Mutations in a helical minibinder designed against CheW

The starting design was a 74-residue minibinder of three helices, modelled against the bacterial chemotaxis protein CheW. Its third helix made most of the contacts, with support from the first. All structures and outcomes here were computed, and none rests on a binding measurement.

Target sequence: MQYLTFHLAGEEYAIGILQVKEIIEYDALTKVPMTPPWIRGVLNLRGSVVPVIDLAVKFGQPESPVGKRTCIVIVGVDLGGERTVMGVVADAVSQVMELPPEEITAPPAFGTKIRTDFLKGMGKAGKKFVLILDTDRVLSADELQVVASLQETTEPNRRPGADVSTQNREQGR

Starting binder sequence: RKLLRKFMKQFEKFAKGFDPEMKKEFKDFTDDIKKKLEEAEDDDDDDDLEYKLFIKLLKFLIYLLKRQQEQQQQ

A model of the two together, with the target as the first chain:
């Protein structure tokens, strides 16, 4: 089983490569008011609205700063039988690695900064460990509905693409 | 920092499992990446260029690995 690994907030995570749709350079995102703080914003990917998730915030940590290597990993998720995509912020992508099932252990029951119900397991890669994300479980069903509503809200309003121009992370105060 | 060379060697290990057509595609792509790296001036942005080329190589490797898995399912 091949995995893409990436760094985020001091940890190394892995996502199965079949889930990875695209890797894009981080650029300014459109903020959407009244969304949970772990939705960093939305981007336009070839005419589709893609919500971008900050897993560090979802796991209770500060928002990841943007650096030279920051990117967005676009992943496919199943939203109640409908396939869609979301973006995941990465401080840097790292590598592709093969992790056979015998190299994957159960996530620890406690004592981690990360909720273990979001993990398929931990992979041992030599002397390092990677946290294997379950992209279908990182968001709850309710949270997936938030993601879905962002995509529907922008499509039904056919002419108003310009009214979200007020997104400004740099508001200064 | 020789990130791209390290990954090219790692990616060649994945390519050993490819059929001859995919091996040729992978070699052609990596040769193109090496050429772009050699043609670029790396006076002040060689880490940024190397990372951008690494991303392109990674995306192509993922594409080939997905294609291989689809062939195994058929």

The binder's Phe54, Ile55, Leu58, Leu61 and Ile62 covered a hydrophobic patch formed by target Leu4, Ile17, Ile23, Val93 and Val96. Each variant was built on the best design so far, the incumbent, and compared with it. Every mutation was in the binder.

The first variant had tyrosine in place of both Leu58 and Ile62, and phenylalanine in place of Lys59. Leu58 had touched target Leu4, Ile23, Val93 and Val96, Ile62 had touched target Ile17, and Lys59 had hydrogen-bonded to the target's Ile23 backbone. The variant came out far behind in the prediction, with no reliable placement on CheW. Three aromatic rings may have crowded the central patch.

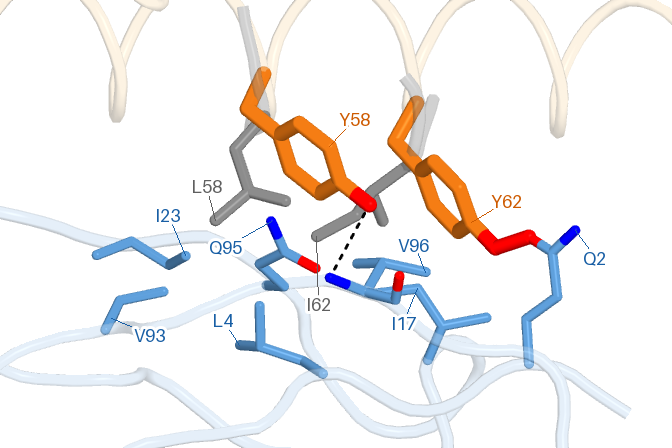
Tyrosine in place of Leu58 and Ile62 near target Leu4, Ile17, Ile23 and Val93, with old side chains gray, new ones orange and target residues blue. These views use one predicted model apiece and draw its polar contacts as dashes; only those that persist from model to model count as bonds in the text.

Next came glutamine in place of Arg1, glutamate in place of Leu3 and isoleucine in place of Leu61. Arg1 had lain near the like-charged target Arg69, which Leu3 grazed, and Leu61 had rested on target Val96. The set was predicted to be harmless, and the incumbent stayed. Positions 1 and 3 made no lasting contact, and Ile61 only brushed Val96, which binder Ile62 now reached, perhaps in compensation.

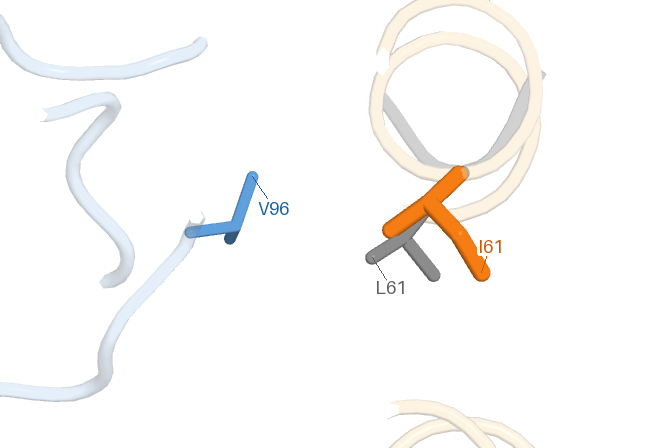
Isoleucine in place of Leu61 beside target Val96.

Glutamate in place of Tyr51 was paired with methionine in place of Leu61, the contact to target Val96. Tyr51 had packed against target Arg69 and Val93 and hydrogen-bonded to the backbone of both. The pair was computed to be strongly unfavorable and gave no dependable binding mode. Losing a ring that supplied both packing and hydrogen bonding was the likelier cause, although methionine was not tested alone.

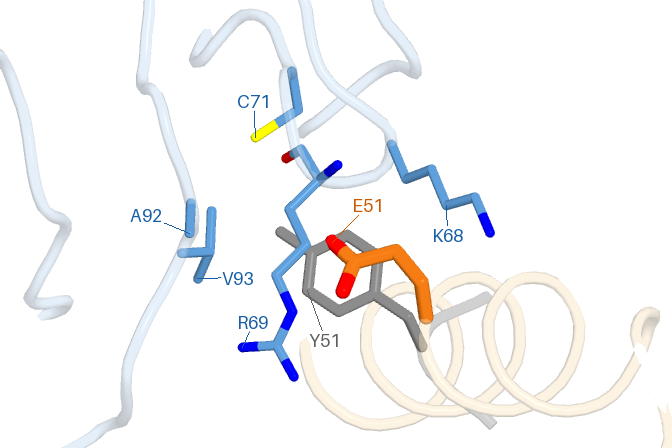
Glutamate in place of Tyr51 near target Arg69, Ala92 and Val93.

Another variant had alanine in place of Ile55, valine in place of Leu65 and aspartate in place of Lys66. Ile55 had touched target Val93, Leu65 target Gln2 and Ile17, and Lys66 target Leu18 and the Val20 backbone. It fell far behind in the prediction, and its position on CheW was uncertain. The shorter side chains probably left gaps, and aspartate cannot donate a hydrogen bond as lysine does.

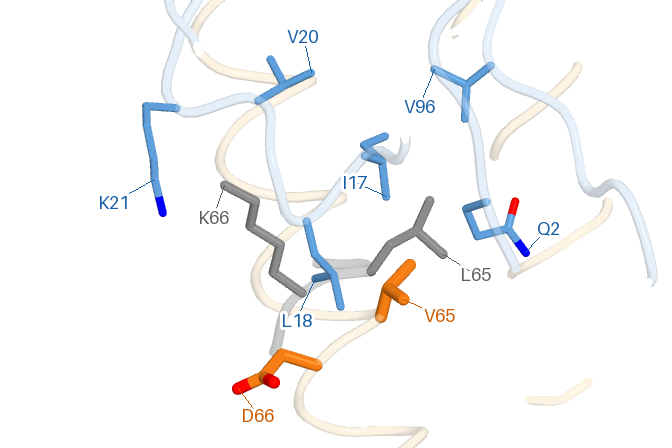
Valine in place of Leu65 and aspartate in place of Lys66 near target Ile17, Leu18 and Val20.

Methionine in place of Phe7 and tryptophan in place of Phe14 accompanied arginine in place of the central Leu58. Phe7 had lain on target Ser94 and Gln95, and Phe14 on target Gln2, Val96 and Met97. The combination was predicted to be very harmful, yielding no trustworthy complex. Like tyrosine earlier, arginine may have been too large and polar for the hydrophobic site at position 58.

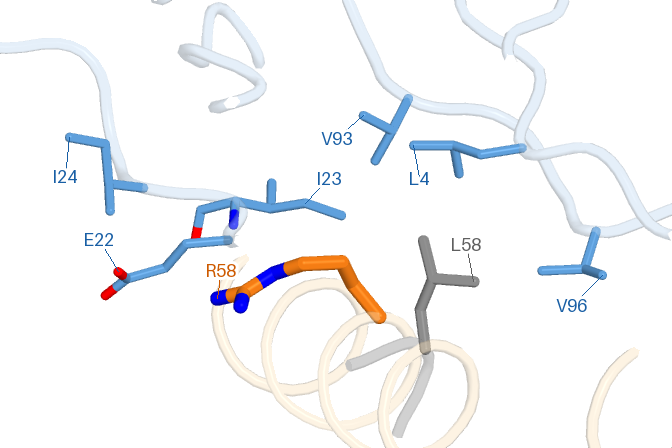
Arginine in place of Leu58, laid onto the earlier pose, near target Leu4, Ile23, Val93 and Val96.

Arginine in place of Lys13, which had no stable contact, was combined with histidine in place of Lys66, the neighbor of target Leu18 and Val20. This variant came out ahead in the prediction and became the incumbent. Arg13 formed a salt bridge with target Glu98, while His66 kept the Val20 backbone bond and packed on target Lys21. The binder also shifted, so that its Asp48 paired with target Lys68 and its Gln10 bonded to the target's Val96 backbone. The added polar contacts plausibly outweighed the few contacts lost.

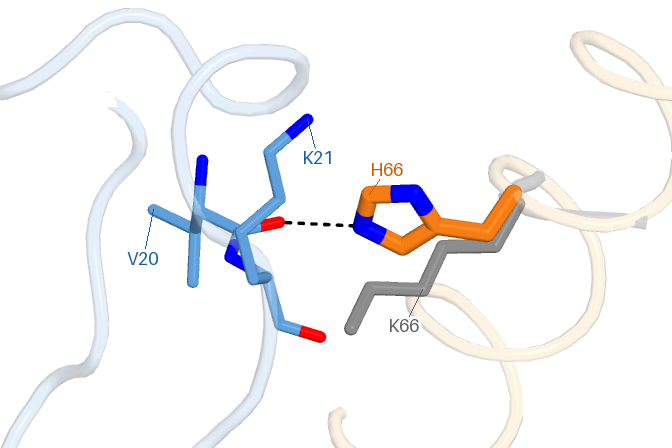
Histidine in place of Lys66 near target Val20 and Lys21, with the old binder laid onto the new pose.

Proline in place of Asp47 was then tried with lysine in place of Leu65. Asp47 had grazed target Arg69, and Leu65 now lay on target Ile17 and Leu18. The computed effect was about neutral, leaving the incumbent unchanged. Lys65 exchanged that packing for a hydrogen bond to target Gln2, apparently an even trade in this setting.

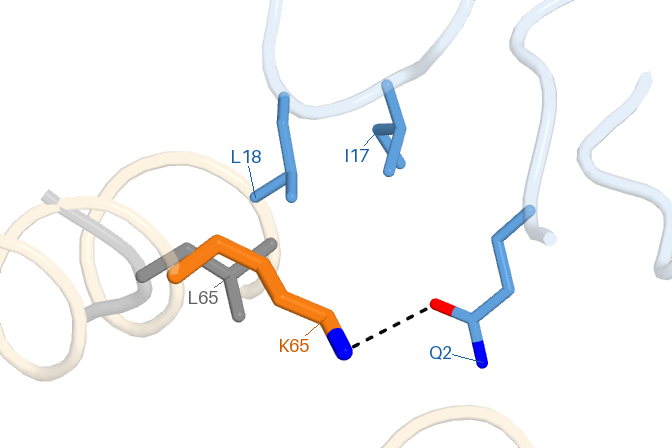
Lysine in place of Leu65 near target Gln2, Ile17 and Leu18.

The next variant had asparagine in place of Phe7, arginine in place of Lys59 and histidine in place of Gln69. The old residues had touched target Val96, Ile23 and, faintly, Leu18, respectively. The set was computed to be favorable, and all three were carried forward. Asn7 hydrogen-bonded to the backbone of target Ser94 and Val96, suggesting that an amide suits this exposed stretch of strand. Arg59 bonded to the Ile23 backbone and formed a salt bridge with target Glu22, and His69 packed on Leu18. Any of these could have contributed.

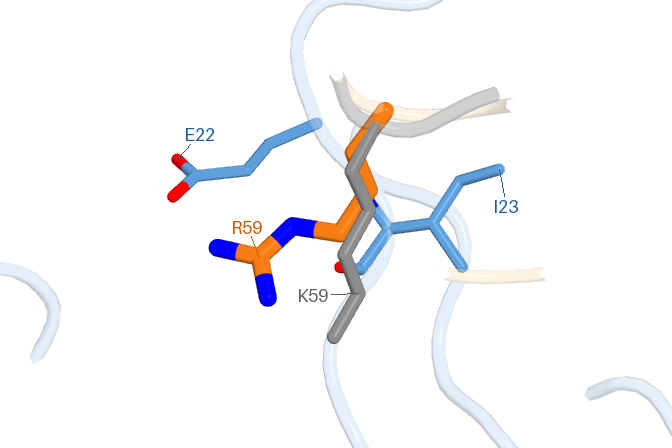
Arginine in place of Lys59 beside target Glu22 and Ile23.

Glutamate in place of Gln10, histidine in place of Arg59 and tryptophan in place of Ile62 followed. Gln10 had rested on target Val96, Arg59 had engaged target Glu22 and Ile23, and Ile62 had touched target Ile17, Val20 and Ile23. The prediction put this variant far behind. His59 lacked the salt bridge, and Glu10 made only glancing contacts, including one with the like-charged target Glu98. Trp62 added contact with target Leu4 and a bond to the Ile17 backbone, but binder Leu58 lost Ile23, so the ring may have disturbed neighboring packing.

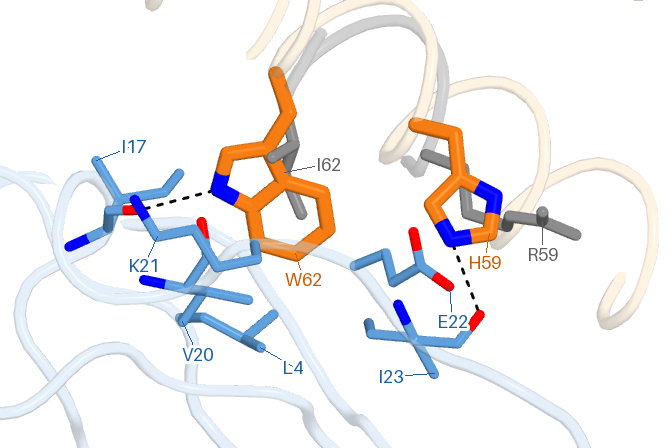
Tryptophan in place of Ile62 and histidine in place of Arg59 near target Ile17, Glu22 and Ile23.

Leucine in place of Phe14 came with arginine in place of Lys6 and glutamate in place of Asp32. Only Phe14 had held steady contacts, with target Gln2, Val96 and Met97. The mutations were predicted to be helpful, and the variant took over as incumbent. Leu14 touched only Gln2, and binder Gln10 gained a hydrogen bond to that residue, possibly because leucine left it room. Arg6 and Glu32 stayed off the target, although indirect effects could not be excluded.

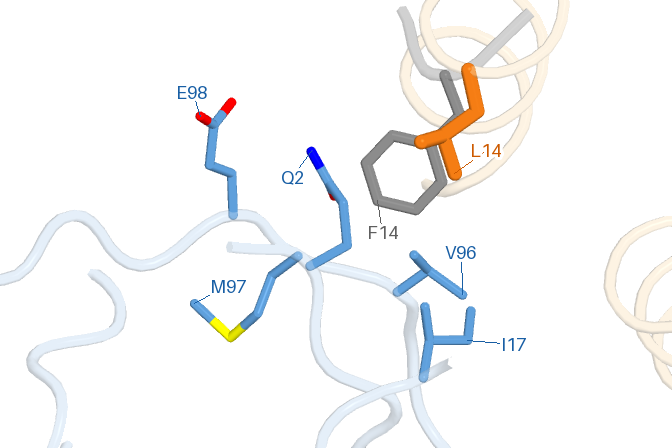
Leucine in place of Phe14 near target Gln2, Val96 and Met97.

Proline in place of Asp47 and lysine in place of Leu65 returned, with arginine in place of the noncontacting Met8. Asp47 now hydrogen-bonded through its backbone to target Arg69, and Leu65 packed on target Ile17. The result was computed to be unfavorable. Pro47 kept the backbone bond, and Lys65 bonded to target Gln2 while binder Gln10 lost its own bond there. Binder Asn7 and Asp48 also lost their links to target Ser94 and Lys68, which may have added to the cost.

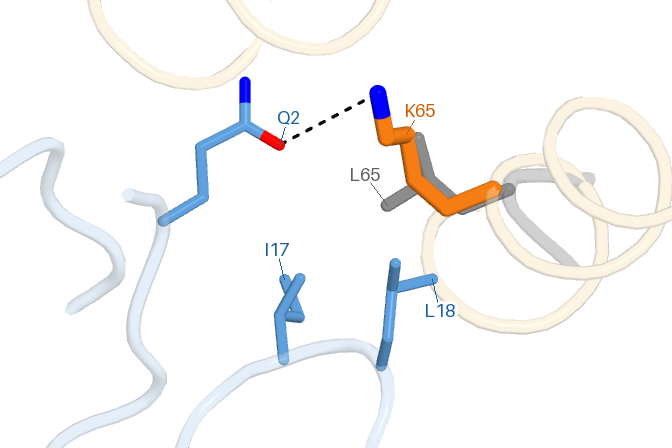
Lysine in place of Leu65 beside target Gln2, Ile17 and Leu18.

Lysine in place of Leu65, the contact to target Ile17, was also combined with arginine in place of Lys23 and leucine in place of Gln71, both away from the interface. This variant came out behind in the prediction. Lys65 again bonded to target Gln2 and binder Gln10 again let go, suggesting competition for one partner. Binder Asp47 and Tyr51 also lost contacts with target Arg69 and Ala92, respectively.

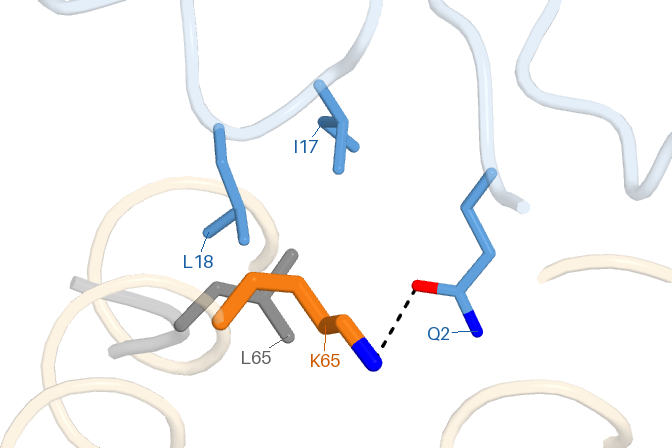
Target Gln2, Ile17 and Leu18 around lysine in place of Leu65.

A further variant joined lysine in place of Leu65 to phenylalanine in place of Leu3 and alanine in place of Lys16. Leu65 had covered target Ile17, Leu3 had brushed target Ser94, and Lys16 had no steady partner. The set was predicted to be harmful. Phe3 packed on Ser94, but Lys65 once more bonded to target Gln2 as binder Gln10 released it. This may explain the earlier neutral result: Gln10 had not yet engaged Gln2, so lysine had added a bond there, whereas now it merely replaced one while giving up packing.

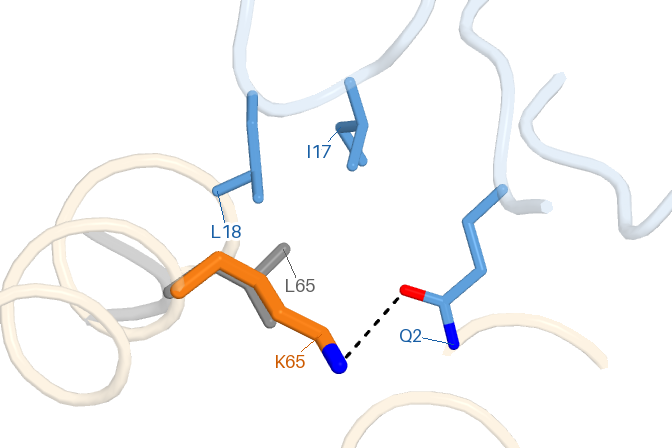
Lysine in place of Leu65, shown with target Gln2, Ile17 and Leu18.

Serine in place of Asn7, tyrosine in place of Arg59 and aspartate in place of Ile62 were tried together. Asn7 had bonded to the backbone of target Ser94 and Val96, Arg59 to that of target Ile23, and Ile62 had packed on target Ile17, Val20 and Ile23. The computed effect was strongly unfavorable, and no convincing docked arrangement emerged. Burying a carboxylate among hydrophobic residues was a likely cost, though backbone bonds may also have been lost.

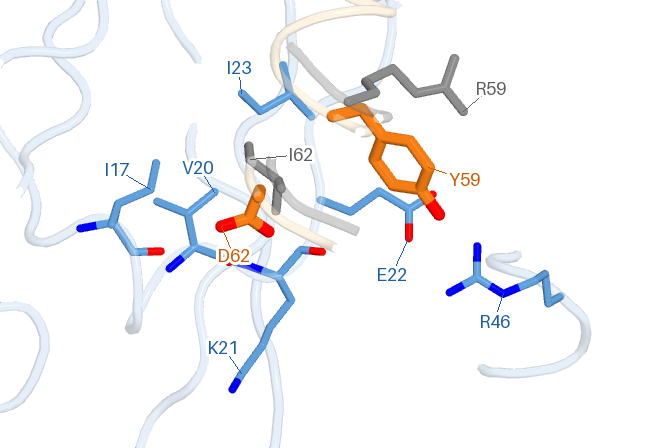
Aspartate in place of Ile62 and tyrosine in place of Arg59 near target Ile17, Val20, Glu22 and Ile23.

Lysine in place of Gln10 was paired with phenylalanine in place of Leu14. Both old residues had contacted target Gln2, and Gln10 had also touched target Val96. The pair came out behind in the prediction. Lys10 bonded to target Gln95 and the Val96 backbone instead of Gln2, and Phe14 packed on Gln2 and Val96. Those gains apparently did not offset losing the Gln2 bond and the bond from binder Asn7 to target Ser94.

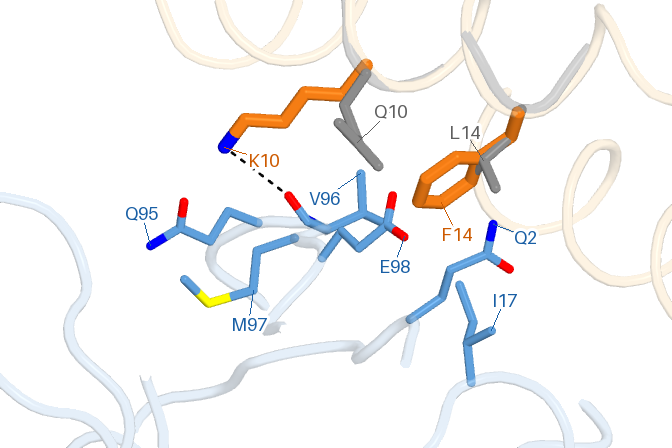
Lysine in place of Gln10 and phenylalanine in place of Leu14 near target Gln2, Gln95 and Val96.

The best design overall was therefore the incumbent carrying Arg6, Asn7, Arg13, Leu14, Glu32, Arg59, His66 and His69. It came out far ahead of the start in the prediction, with a confidently modelled interface, although the salt bridges seen earlier for Arg13 and Arg59 were no longer evident.

Final binder sequence: RKLLRRNMKQFERLAKGFDPEMKKEFKDFTDEIKKKLEEAEDDDDDDDLEYKLFIKLLRFLIYLLHRQHEQQQQ

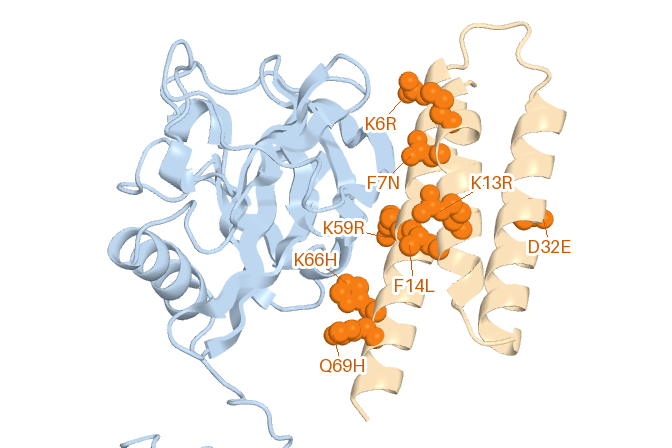
The final complex, with the target pale blue, the binder pale orange and side chains that differ from the start as orange spheres.

Against CheW, the predictions favored a hydrophobic center bordered by hydrogen bonds, many to the target's backbone. The center called for binder Phe54 and the aliphatic Ile55, Leu58, Ile62 and Leu65 over target Leu4, Ile17, Ile23 and Val93. Along the third helix, the favored partners were Asp48 for target Lys68, Tyr51 for the target's Arg69 and Val93 backbone, Arg59 for its Ile23 backbone, and histidines at 66 and 69 near its Leu18 and Val20. On the first helix, the predictions favored amides at 7 and 10, bonding to the target's Ser94 and Val96 backbone and its Gln2, beside Phe11 and Leu14. Because mutations came in groups, the warnings are inferences: avoid aromatic or charged residues at 58 and 62, glutamate at 51, shortening 55, 65 and 66 together, and lysine at 65 once binder Gln10 holds target Gln2.